The target is ATP synthase subunit delta from Burkholderiaceae.

Target sequence: MAELSTIARPYAQAAFDVAKAENALPAWNEFLSAASAVAQNDEIRQLASNPSINVDQLNGVLTAAIKPTTDGMRNFLSAVVQADRVDALPAVFEAFVAHKHAFEGSADALIVSAFPLDVAQVQELKTALEQKLGKKLNPTVSVDSSLIGGFCVTVGDEVLDMSVRAKLARMQSALMA

Starting minibinder sequence: NPSDDELYEAFMEYLGLDAEEEEEEEEYIERELAAAGNFTREQRRRLRRMILRIRRIILGLDQ

Predicted complex (target, then binder):
């Protein structure tokens, strides 16, 4: 129905913006996929339309079925339930997937390496990161010997620090615990 | 190339520790229903069974 897809658009945009800001697109995709499937279940639809079931009860049942993993996902689900928009969740997922596909076309990556990298090494790292992150990358490379070894990659708001410096810091913290 | 930590996690997942996952799922469902409000014991039992059935369908059941 065109009206559900219209209602869904602002929710999908909000979910996408949060997922992008948290660098959590795969986790949000799983969450919204589960939310879509739960919303289409006949027993859930009967609960959502039952006037004896209050918002907190419906939210609890949906949280148990969907299993949101972050506070942002829980808050999103609560907002949908309070607005009585559970029936829009399938359209929200469809619109979110469209946003995700458009975004995954490419992304800029800043690679900071402890040592200079030649062209072949940059290409190998680019390929490995693209496989891990599920998107194409436009890398920019710089050198920072304070990393001691390895590299630190920034893609959007996500930082993947694989440097020797970071590993030593984690070992020190584990010993002090 | 994935890190050593990522390889370890992938290997442990491959070994299929599914029995622990089932116990965690039931415990999670019970906590959420208890927190949600004043359901009767019979309502909680029925909802737990419904939720487990729905989740098995959604998660692409290991048949």
């Amino acid at each position: 129905m065109a009206e559900l897809s219209t209602i869904a658009r602002p929710y999908a945009q909000a979910a996408f913006d949060v997922a992008k800001a948290e660098n959590a697109l795969p986790a949000w995709n799983e969450f919204l996929s589960a939310a879509s499937a739960v919303a289409q279940n006949d027993e859930i639809r009967q609960l959502a339309s039952n006037p004896s079931i209050n918002v907190d009860q419906l939210n609890g049942v949906l949280t148990a079925a969907i299993k949101p993993t972050t506070d942002g996902m829980r808050n999103f689900l609560s907002a949908v339930v309070q607005a009585d928009r559970v029936d829009a969740l399938p359209a929200v997922f469809e619109a979110f997937v469209a946003h995700k596909h458009a975004f995954e076309g490419s992304a800029d990556a800043l690679i900071v390496s402890a040592f200079p990298l030649d062209v072949a090494q940059v290409q190998e790292l680019k390929t490995a990161l693209e496989q891990k992150l599920g998107k194409k990358l436009n890398p920019t490379v710089s050198v920072d010997s304070s990393l001691i070894g390895g590299f630190c990659v920034t893609v959007g708001d996500e930082v993947l620090d694989m440097s020797v410096r970071a590993k030593l810091a984690r070992m020190q913290s584990a010993l002090m615990a | 190339n994935p890190s050593d930590d990522e390889l370890y996690e992938a290997f442990m997942e491959y070994l299929g520790l599914d029995a622990e996952e089932e116990e965690e799922e039931e415990e999670y469902i019970e906590r959420e229903l208890a927190a949600a409000g004043n359901f009767t014991r019979e309502q909680r039992r029925r909802l737990r069974r419904m939720i487990l059935r729905i989740r098995r369908i959604i998660l692409g059941l290991d048949q």

All structures here are computed models of target and binder, and all outcomes are predictions rather than measurements.

The first design makes the binder substitutions Asp5Glu + Glu22Met + Asp62Asn, in helix 1, helix 2 and the C-terminal loop. None of the old residues has a steady contact with the target. The design outperforms the starting sequence in silico and becomes the incumbent, on which further substitutions are made. Of the new residues, only Asn62 reaches the target, grazing Ser33, which is too little to explain the gain.

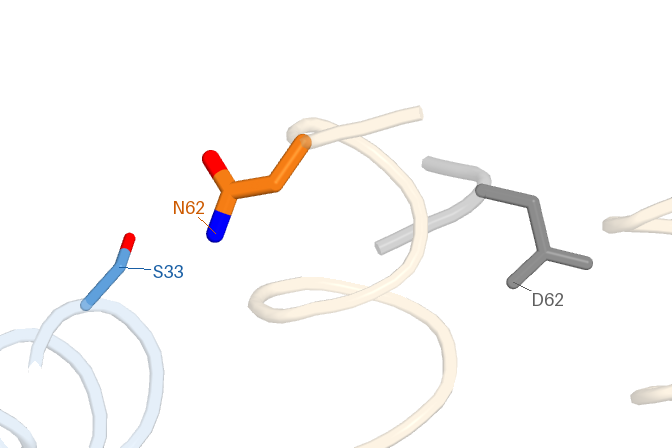
Asp62Asn near target Ser33, with the old binder laid onto the new pose, the old side chain in gray, the new one in orange and the target residue in blue. Dashes in these pictures mark polar contacts in a single prediction; the text goes by what most predictions agree on, which may be fewer bonds.

Arg56Ile replaces a helix 3 arginine that has no regular partner on the target. Computed binding goes up, and the substitution is kept. Ile56 finds no partner either, so any benefit is presumably indirect, perhaps from easing charge repulsion along an arginine-rich helix.

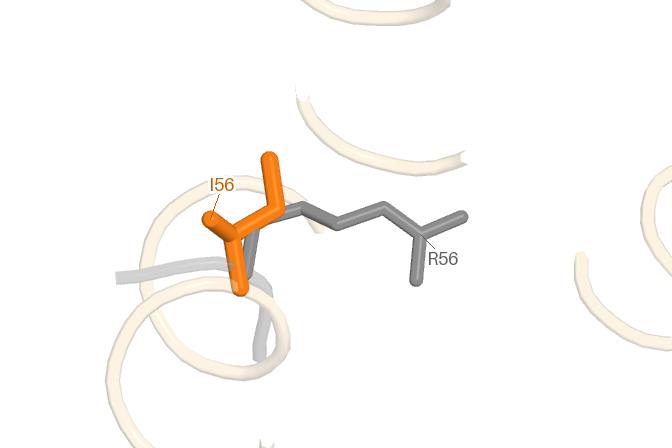
Arg56Ile, with no target residue close enough to be drawn.

Ile29Tyr puts an aromatic ring in helix 2, where isoleucine lightly touches target Ala64. The predicted effect is strongly negative, and the incumbent stands. The variant cannot be placed on the target with confidence. A plausible reading is that the space beside Ala64 is too tight for tyrosine.

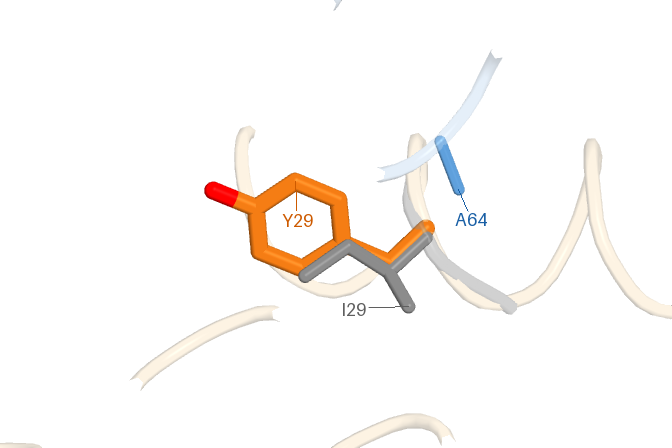
Ile29Tyr beside target Ala64.

Tyr28Leu + Arg55Leu + Ile58Ser alters helices 2 and 3. Tyr28 hydrogen-bonds to the backbone of target Thr63 and lies against Ala64 and Lys67. Arg55 bonds to the backbone of target Ala65 and rests on that residue and Lys67, while Ile58 covers target Ala34 and Val38. Computed binding goes down sharply, and the set is discarded. No reliable pose emerges. Leucine side chains cannot make those hydrogen bonds and serine offers little nonpolar surface, so any of the three could be responsible.

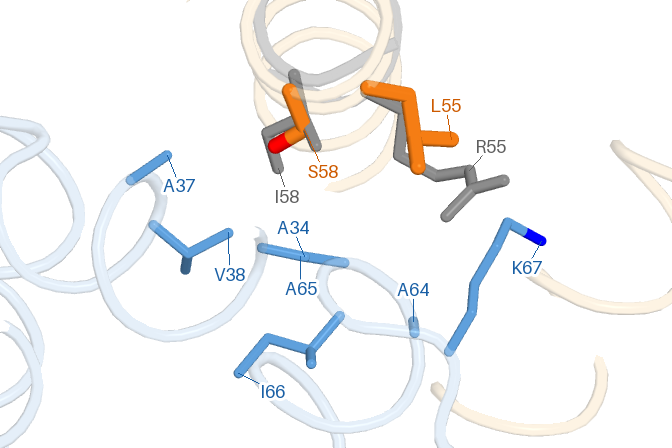
Arg55Leu and Ile58Ser with target Ala34, Ala37, Val38 and Ala64 through Lys67.

In Tyr14Ala + Ile58Leu + Leu59Phe, the only old residue steadily engaged is Ile58, on target Ala34 and Val38. The predicted effect is positive, and all three substitutions carry forward. Leu58 keeps both partners, suggesting that this nonpolar patch accepts either aliphatic shape, while Ala14 in helix 1 and Phe59 make no lasting contact. Elsewhere, binder Ala36 shifts from target Gly60 to Gln57, and target Ala65 loses its packing with Ile51 and its hydrogen bond from Arg55. These changes do not account for the improvement.

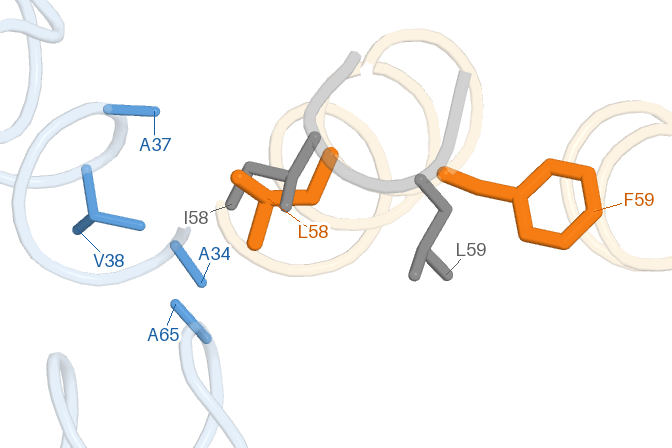
Ile58Leu and Leu59Phe with target Ala34, Ala37, Val38 and Ala65.

Glu25Pro replaces the helix 2 glutamate that forms a salt bridge with target Lys67. The design underperforms in silico by a wide margin and is dropped. Its placement on the target is uncertain. Proline both removes the charge and tends to disrupt a helix, and either could explain the loss.

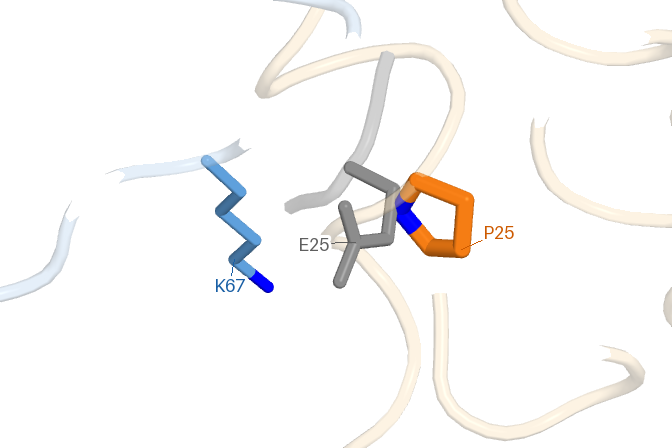
Glu25Pro with target Lys67.

Ala36Leu enlarges a helix 2 residue that sits against target Gln57. Computed binding falls steeply, so alanine stays. Leu36 touches more of the target, spanning Asp56, Gln57 and Gly60, but this surface is largely polar. The bulkier side chain probably shields polar groups from water or holds the helices apart, a reminder that added contact need not mean a better fit.

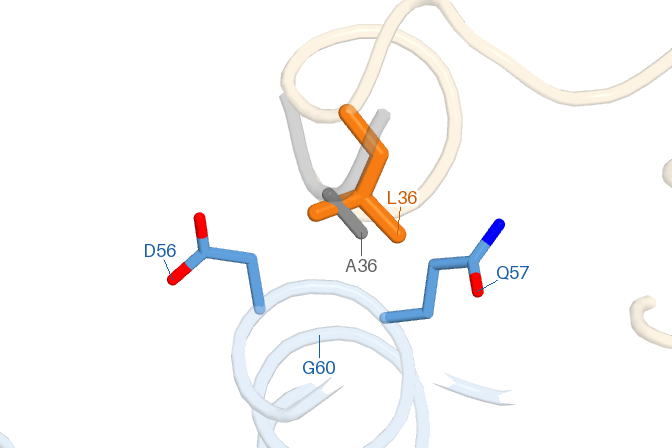
Ala36Leu with target Asp56, Gln57 and Gly60.

Ile51Tyr changes a helix 3 residue that rests on target Ala64. The predicted effect is large and negative, and isoleucine is retained. The model gives no dependable complex. Small target side chains allow helices to approach closely, and a long ring with a polar tip likely obstructs that approach.

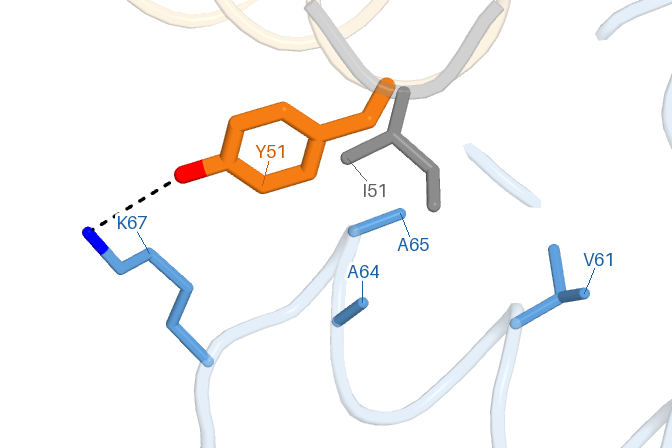
Ile51Tyr among target Val61, Ala64, Ala65 and Lys67.

Tyr28Lys + Leu47Ile + Arg53Lys involves three separate contacts: the tyrosine on target Thr63, Ala64 and Lys67; binder Leu47, in helix 3, on the target's own Leu47 and Val61; and the salt bridge from Arg53 to target Glu43. The design greatly underperforms the incumbent in silico and is set aside. No convincing pose is found. Losing the ring is the largest chemical change, but the two conservative substitutions may also contribute.

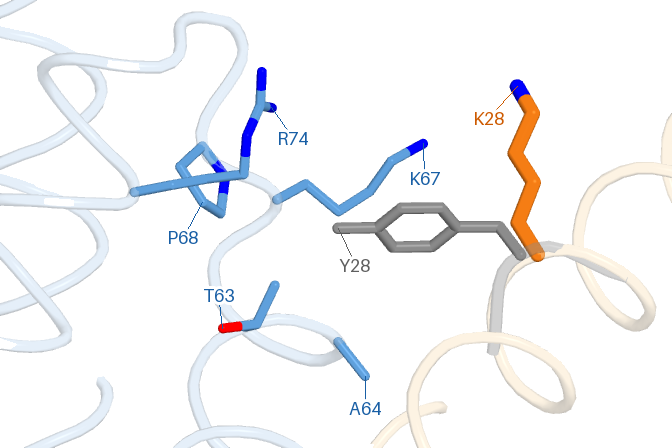
Tyr28Lys with target Thr63, Ala64, Lys67, Pro68 and Arg74.

Arg55Phe exchanges an arginine that lies against target Ala65, close to the like charge of target Lys67. Computed binding drops markedly, and the arginine remains. The variant has no well-defined position on the target. Any relief of repulsion seems to be outweighed, perhaps because the site suits a flexible side chain able to donate hydrogen bonds, which neither phenylalanine nor the earlier leucine can do.

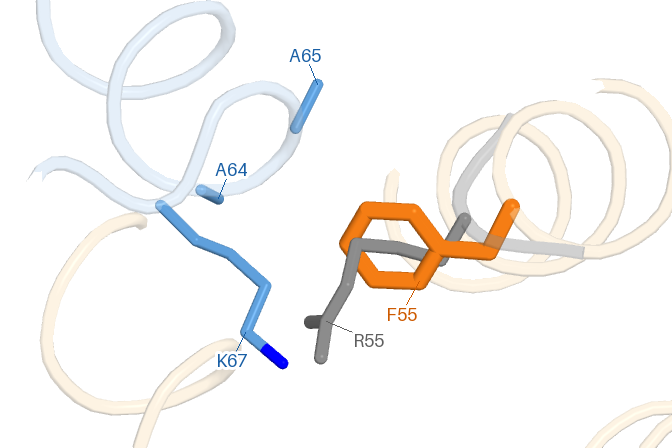
Arg55Phe with target Ala64, Ala65 and Lys67.

Asn62Gly removes a loop side chain that now just brushes target Glu30. The predicted effect is negative, leaving the incumbent in place. Gly62 has no steady contact, binder Leu58 moves from target Ala34 to Ala37, and Phe59 takes over Ala34. Glycine may loosen the end of helix 3, though the contacts give no clear cause.

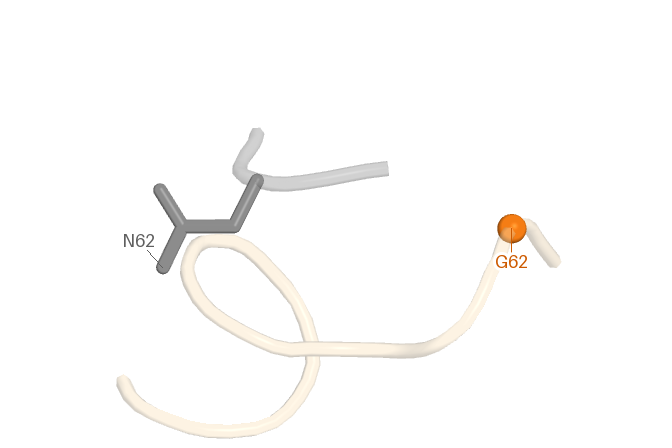
Asn62Gly, with the old binder laid onto the new pose and no target residue near enough to be drawn.

Ile29Val + Ala36Lys + Leu47Tyr replaces residues that respectively graze target Ala64, meet target Gln57, and lie on target Leu47 and Val61. Computed binding goes far down, and none is kept. Val29 and Tyr47 retain the old partners, Lys36 moves to target Gly60, and binder Phe39 and Ile51 gain target Val61 and Ala65, respectively. Excess bulk at 36 would agree with Ala36Leu, but a hydroxyl near the nonpolar patch at 47 could also be costly.

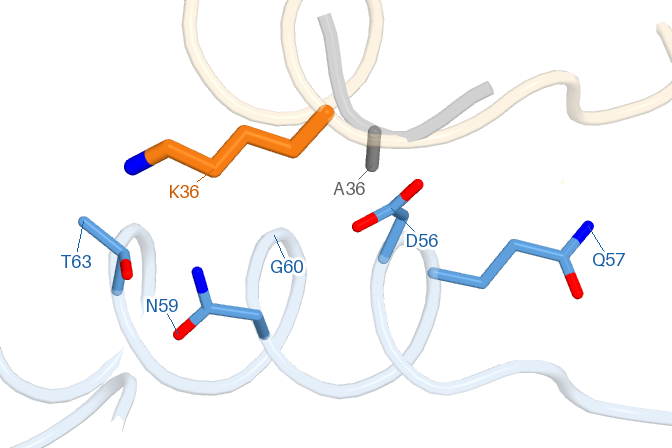
Ala36Lys with target Asp56, Gln57, Asn59, Gly60 and Thr63.

Tyr28Met + Ala36Glu + Phe39Met changes the tyrosine bonded to target Thr63, along with Ala36 and the loop residue Phe39, which both lean on target Gln57. In silico the design underperforms badly and is not adopted. It yields no trustworthy pose. Two aromatic rings disappear and an acid arrives near target Asp56, possible liabilities that cannot be separated here.

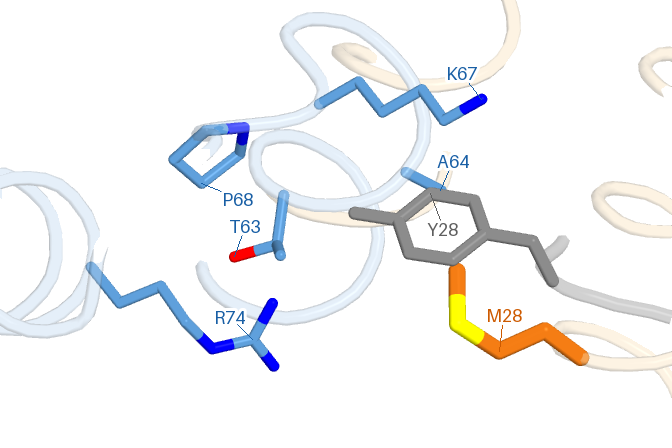
Tyr28Met, with the variant laid onto the earlier design's pose, beside target Thr63, Ala64, Lys67, Pro68 and Arg74.

Tyr28Val + Glu32Asp + Leu58Trp varies the same tyrosine and two other interface residues. Glu32 in helix 2 lies across target Thr63 and Ala64 and pairs with Arg74, and Leu58 covers target Ala34 and Val38. The predicted effect is severely negative, and the incumbent holds. The binding geometry is unresolved. The shorter side chains may fail to reach their partners, or tryptophan may crowd its patch.

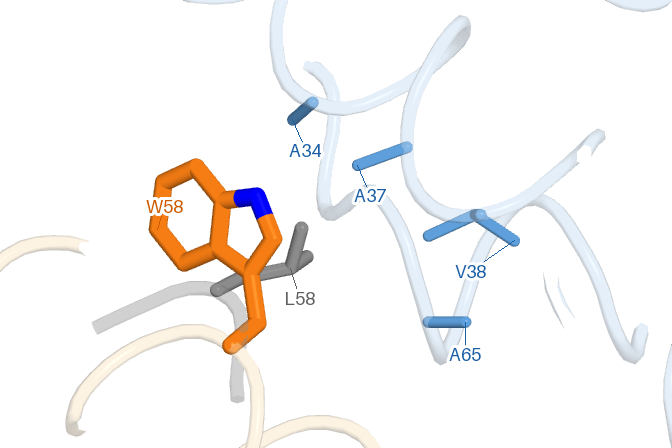
Leu58Trp with target Ala34, Ala37, Val38 and Ala65.

Of the residues replaced in Ala35Arg + Ile51Val + Phe59Leu, only Ile51 consistently touches the target, at Ala64. Computed binding goes down, and the design is passed over. Val51 meets target Ala64 and Ala65, while Arg35 in helix 2 and Leu59 have no steady partners. Binder Arg55 gains packing against target Lys67, and Ala36 loses target Gln57. The smaller side chains at 51 and 59 may fill space less well, although neither is tested alone.

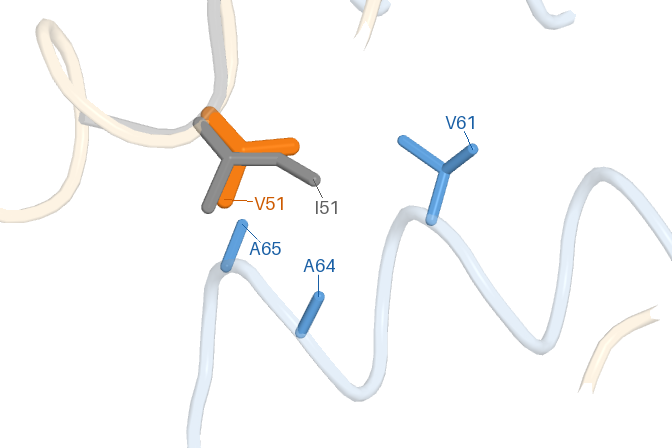
Ile51Val with target Val61, Ala64 and Ala65.

Leu15Phe + Glu27Ala + Asn38Gly changes two residues without steady target contacts, in helices 1 and 2, and a loop asparagine that skims target Gln57. This design outperforms the incumbent in silico and replaces it. Phe15 and Ala27 stay off the target, but the Gly38 backbone hydrogen-bonds to Gln57. Binder Phe39 gains target Val61, Ile51 returns to target Ala65, and Arg55 recovers its bond to that residue's backbone. Binder Ala36, Leu47 and Leu58 lose target Gln57, Leu47 and Ala34, respectively. Glycine's conformational freedom may let the loop settle closer, though the credit belongs to the set.

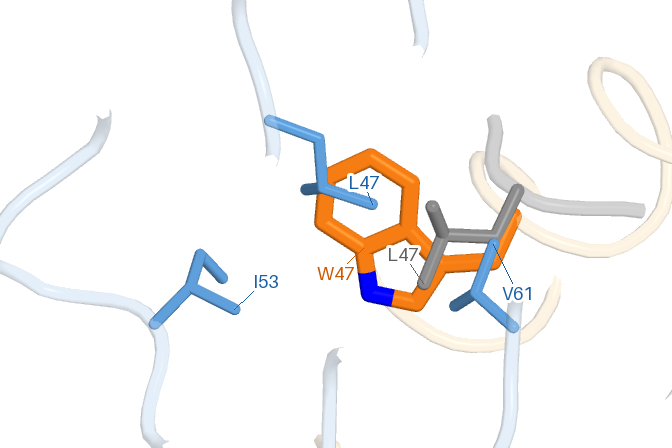
Leu47Trp with target Leu47, Ile53 and Val61.

The design just described is one of two made from the same parent, and follows Leu47Trp in the order of testing. Leu47Trp enlarges the helix 3 leucine that lies on target Leu47 and Val61. Against that parent its predicted effect is strongly negative, and it is not carried forward. Trp47 keeps both partners and adds target Ile53, while binder Leu58 slides from target Ala34 to Ala37 and Phe59 picks up Ala34. These distant shifts suggest that the large ring displaces helix 3. The incumbent is therefore the design carrying Leu15Phe + Glu27Ala + Asn38Gly.

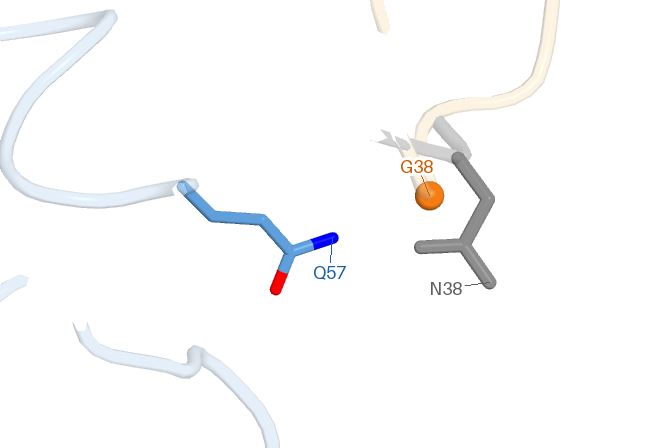
Asn38Gly with target Gln57.

Ile51Val + Ile56Arg + Phe59Leu comes at a point when Ile51 touches target Val61, Ala64 and Ala65, Phe59 has settled on target Ala34 and Val38, and Ile56 still has no partner. Computed binding goes down heavily, and the set is rejected. Val51 no longer reaches Val61, Arg56 and Leu59 make no steady contact, and binder Leu58 loses target Ala37 and Val38. Thinner nonpolar packing along helix 3 is a likely cause, perhaps compounded by reversing Arg56Ile.

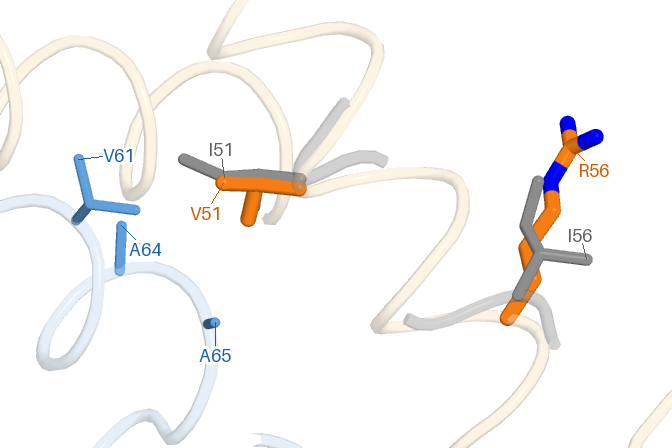
Ile51Val and Ile56Arg with target Val61, Ala64 and Ala65.

Ile57Glu places an acid at a helix 3 position where isoleucine has no steady target contact. The predicted effect is positive, and the substitution is kept. Glu57 only grazes target Asn41. The gain may come from trading exposed nonpolar surface for a charge that suits both water and the binder's nearby arginines.

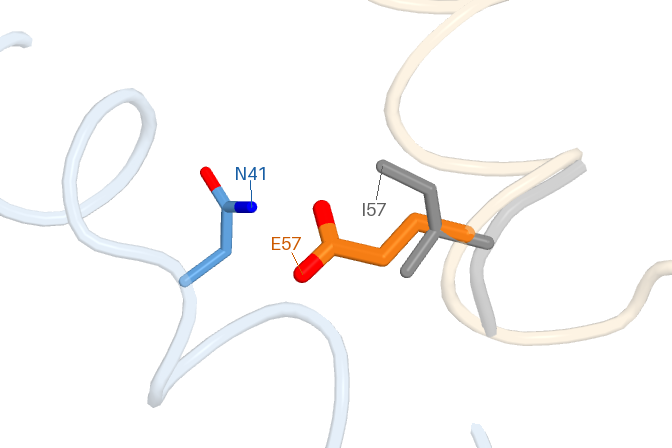
Ile57Glu near target Asn41.

This design is the best overall and far outperforms the starting sequence in silico. It carries Asp5Glu + Tyr14Ala + Leu15Phe + Glu22Met + Glu27Ala + Asn38Gly + Arg56Ile + Ile57Glu + Ile58Leu + Leu59Phe + Asp62Asn.

Final sequence: NPSDEELYEAFMEAFGLDAEEMEEEEAYIERELAAAGGFTREQRRRLRRMILRIRIELFGLNQ

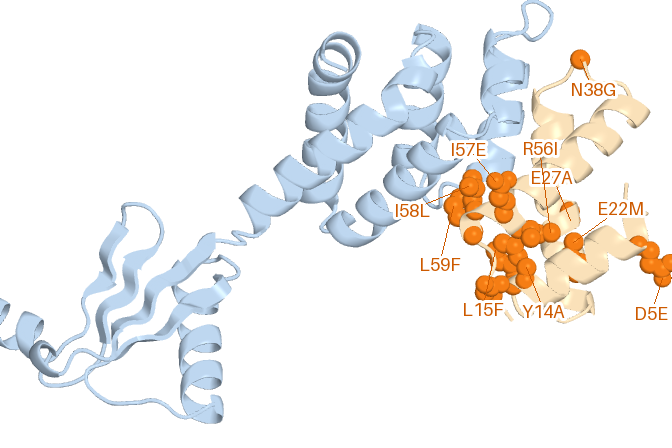
The whole final complex, with the target in pale blue, the binder in pale orange and side chains that differ from the start as orange spheres.

The predictions favor a binder that lays closely fitted nonpolar side chains on the target's alanine- and valine-rich helices. At the center, binder Ile29, Leu33, Leu47 and Ile51, with Phe39 from the loop, cover target Val61, Ala64 and Ala65. Farther along helix 3, Met50 meets target Glu43, Ile54 meets target Asn41 and Ile44, and Leu58 and Phe59 share target Ala34, Ala37 and Val38.

Around this core, the favored design pairs Glu25 with target Lys67 and Arg53 with target Glu43, and lays Glu32 across target Thr63 and Ala64. Tyr28 and Arg55 hydrogen-bond to the target backbone at Thr63 and Ala65, although Tyr28 is only ever replaced alongside other residues. Near target Gln57 the models prefer small binder residues, alanine at 36 and, as part of a set, glycine at 38.

The predictions argue against aromatic rings at binder positions 29, 47, 51 and 55, bulk at 36, proline at 25, glycine at 62, and shrinking 51 and 59 together. The computed gains come mostly from the rim of the interface and beyond it, with the central side chains left as they are.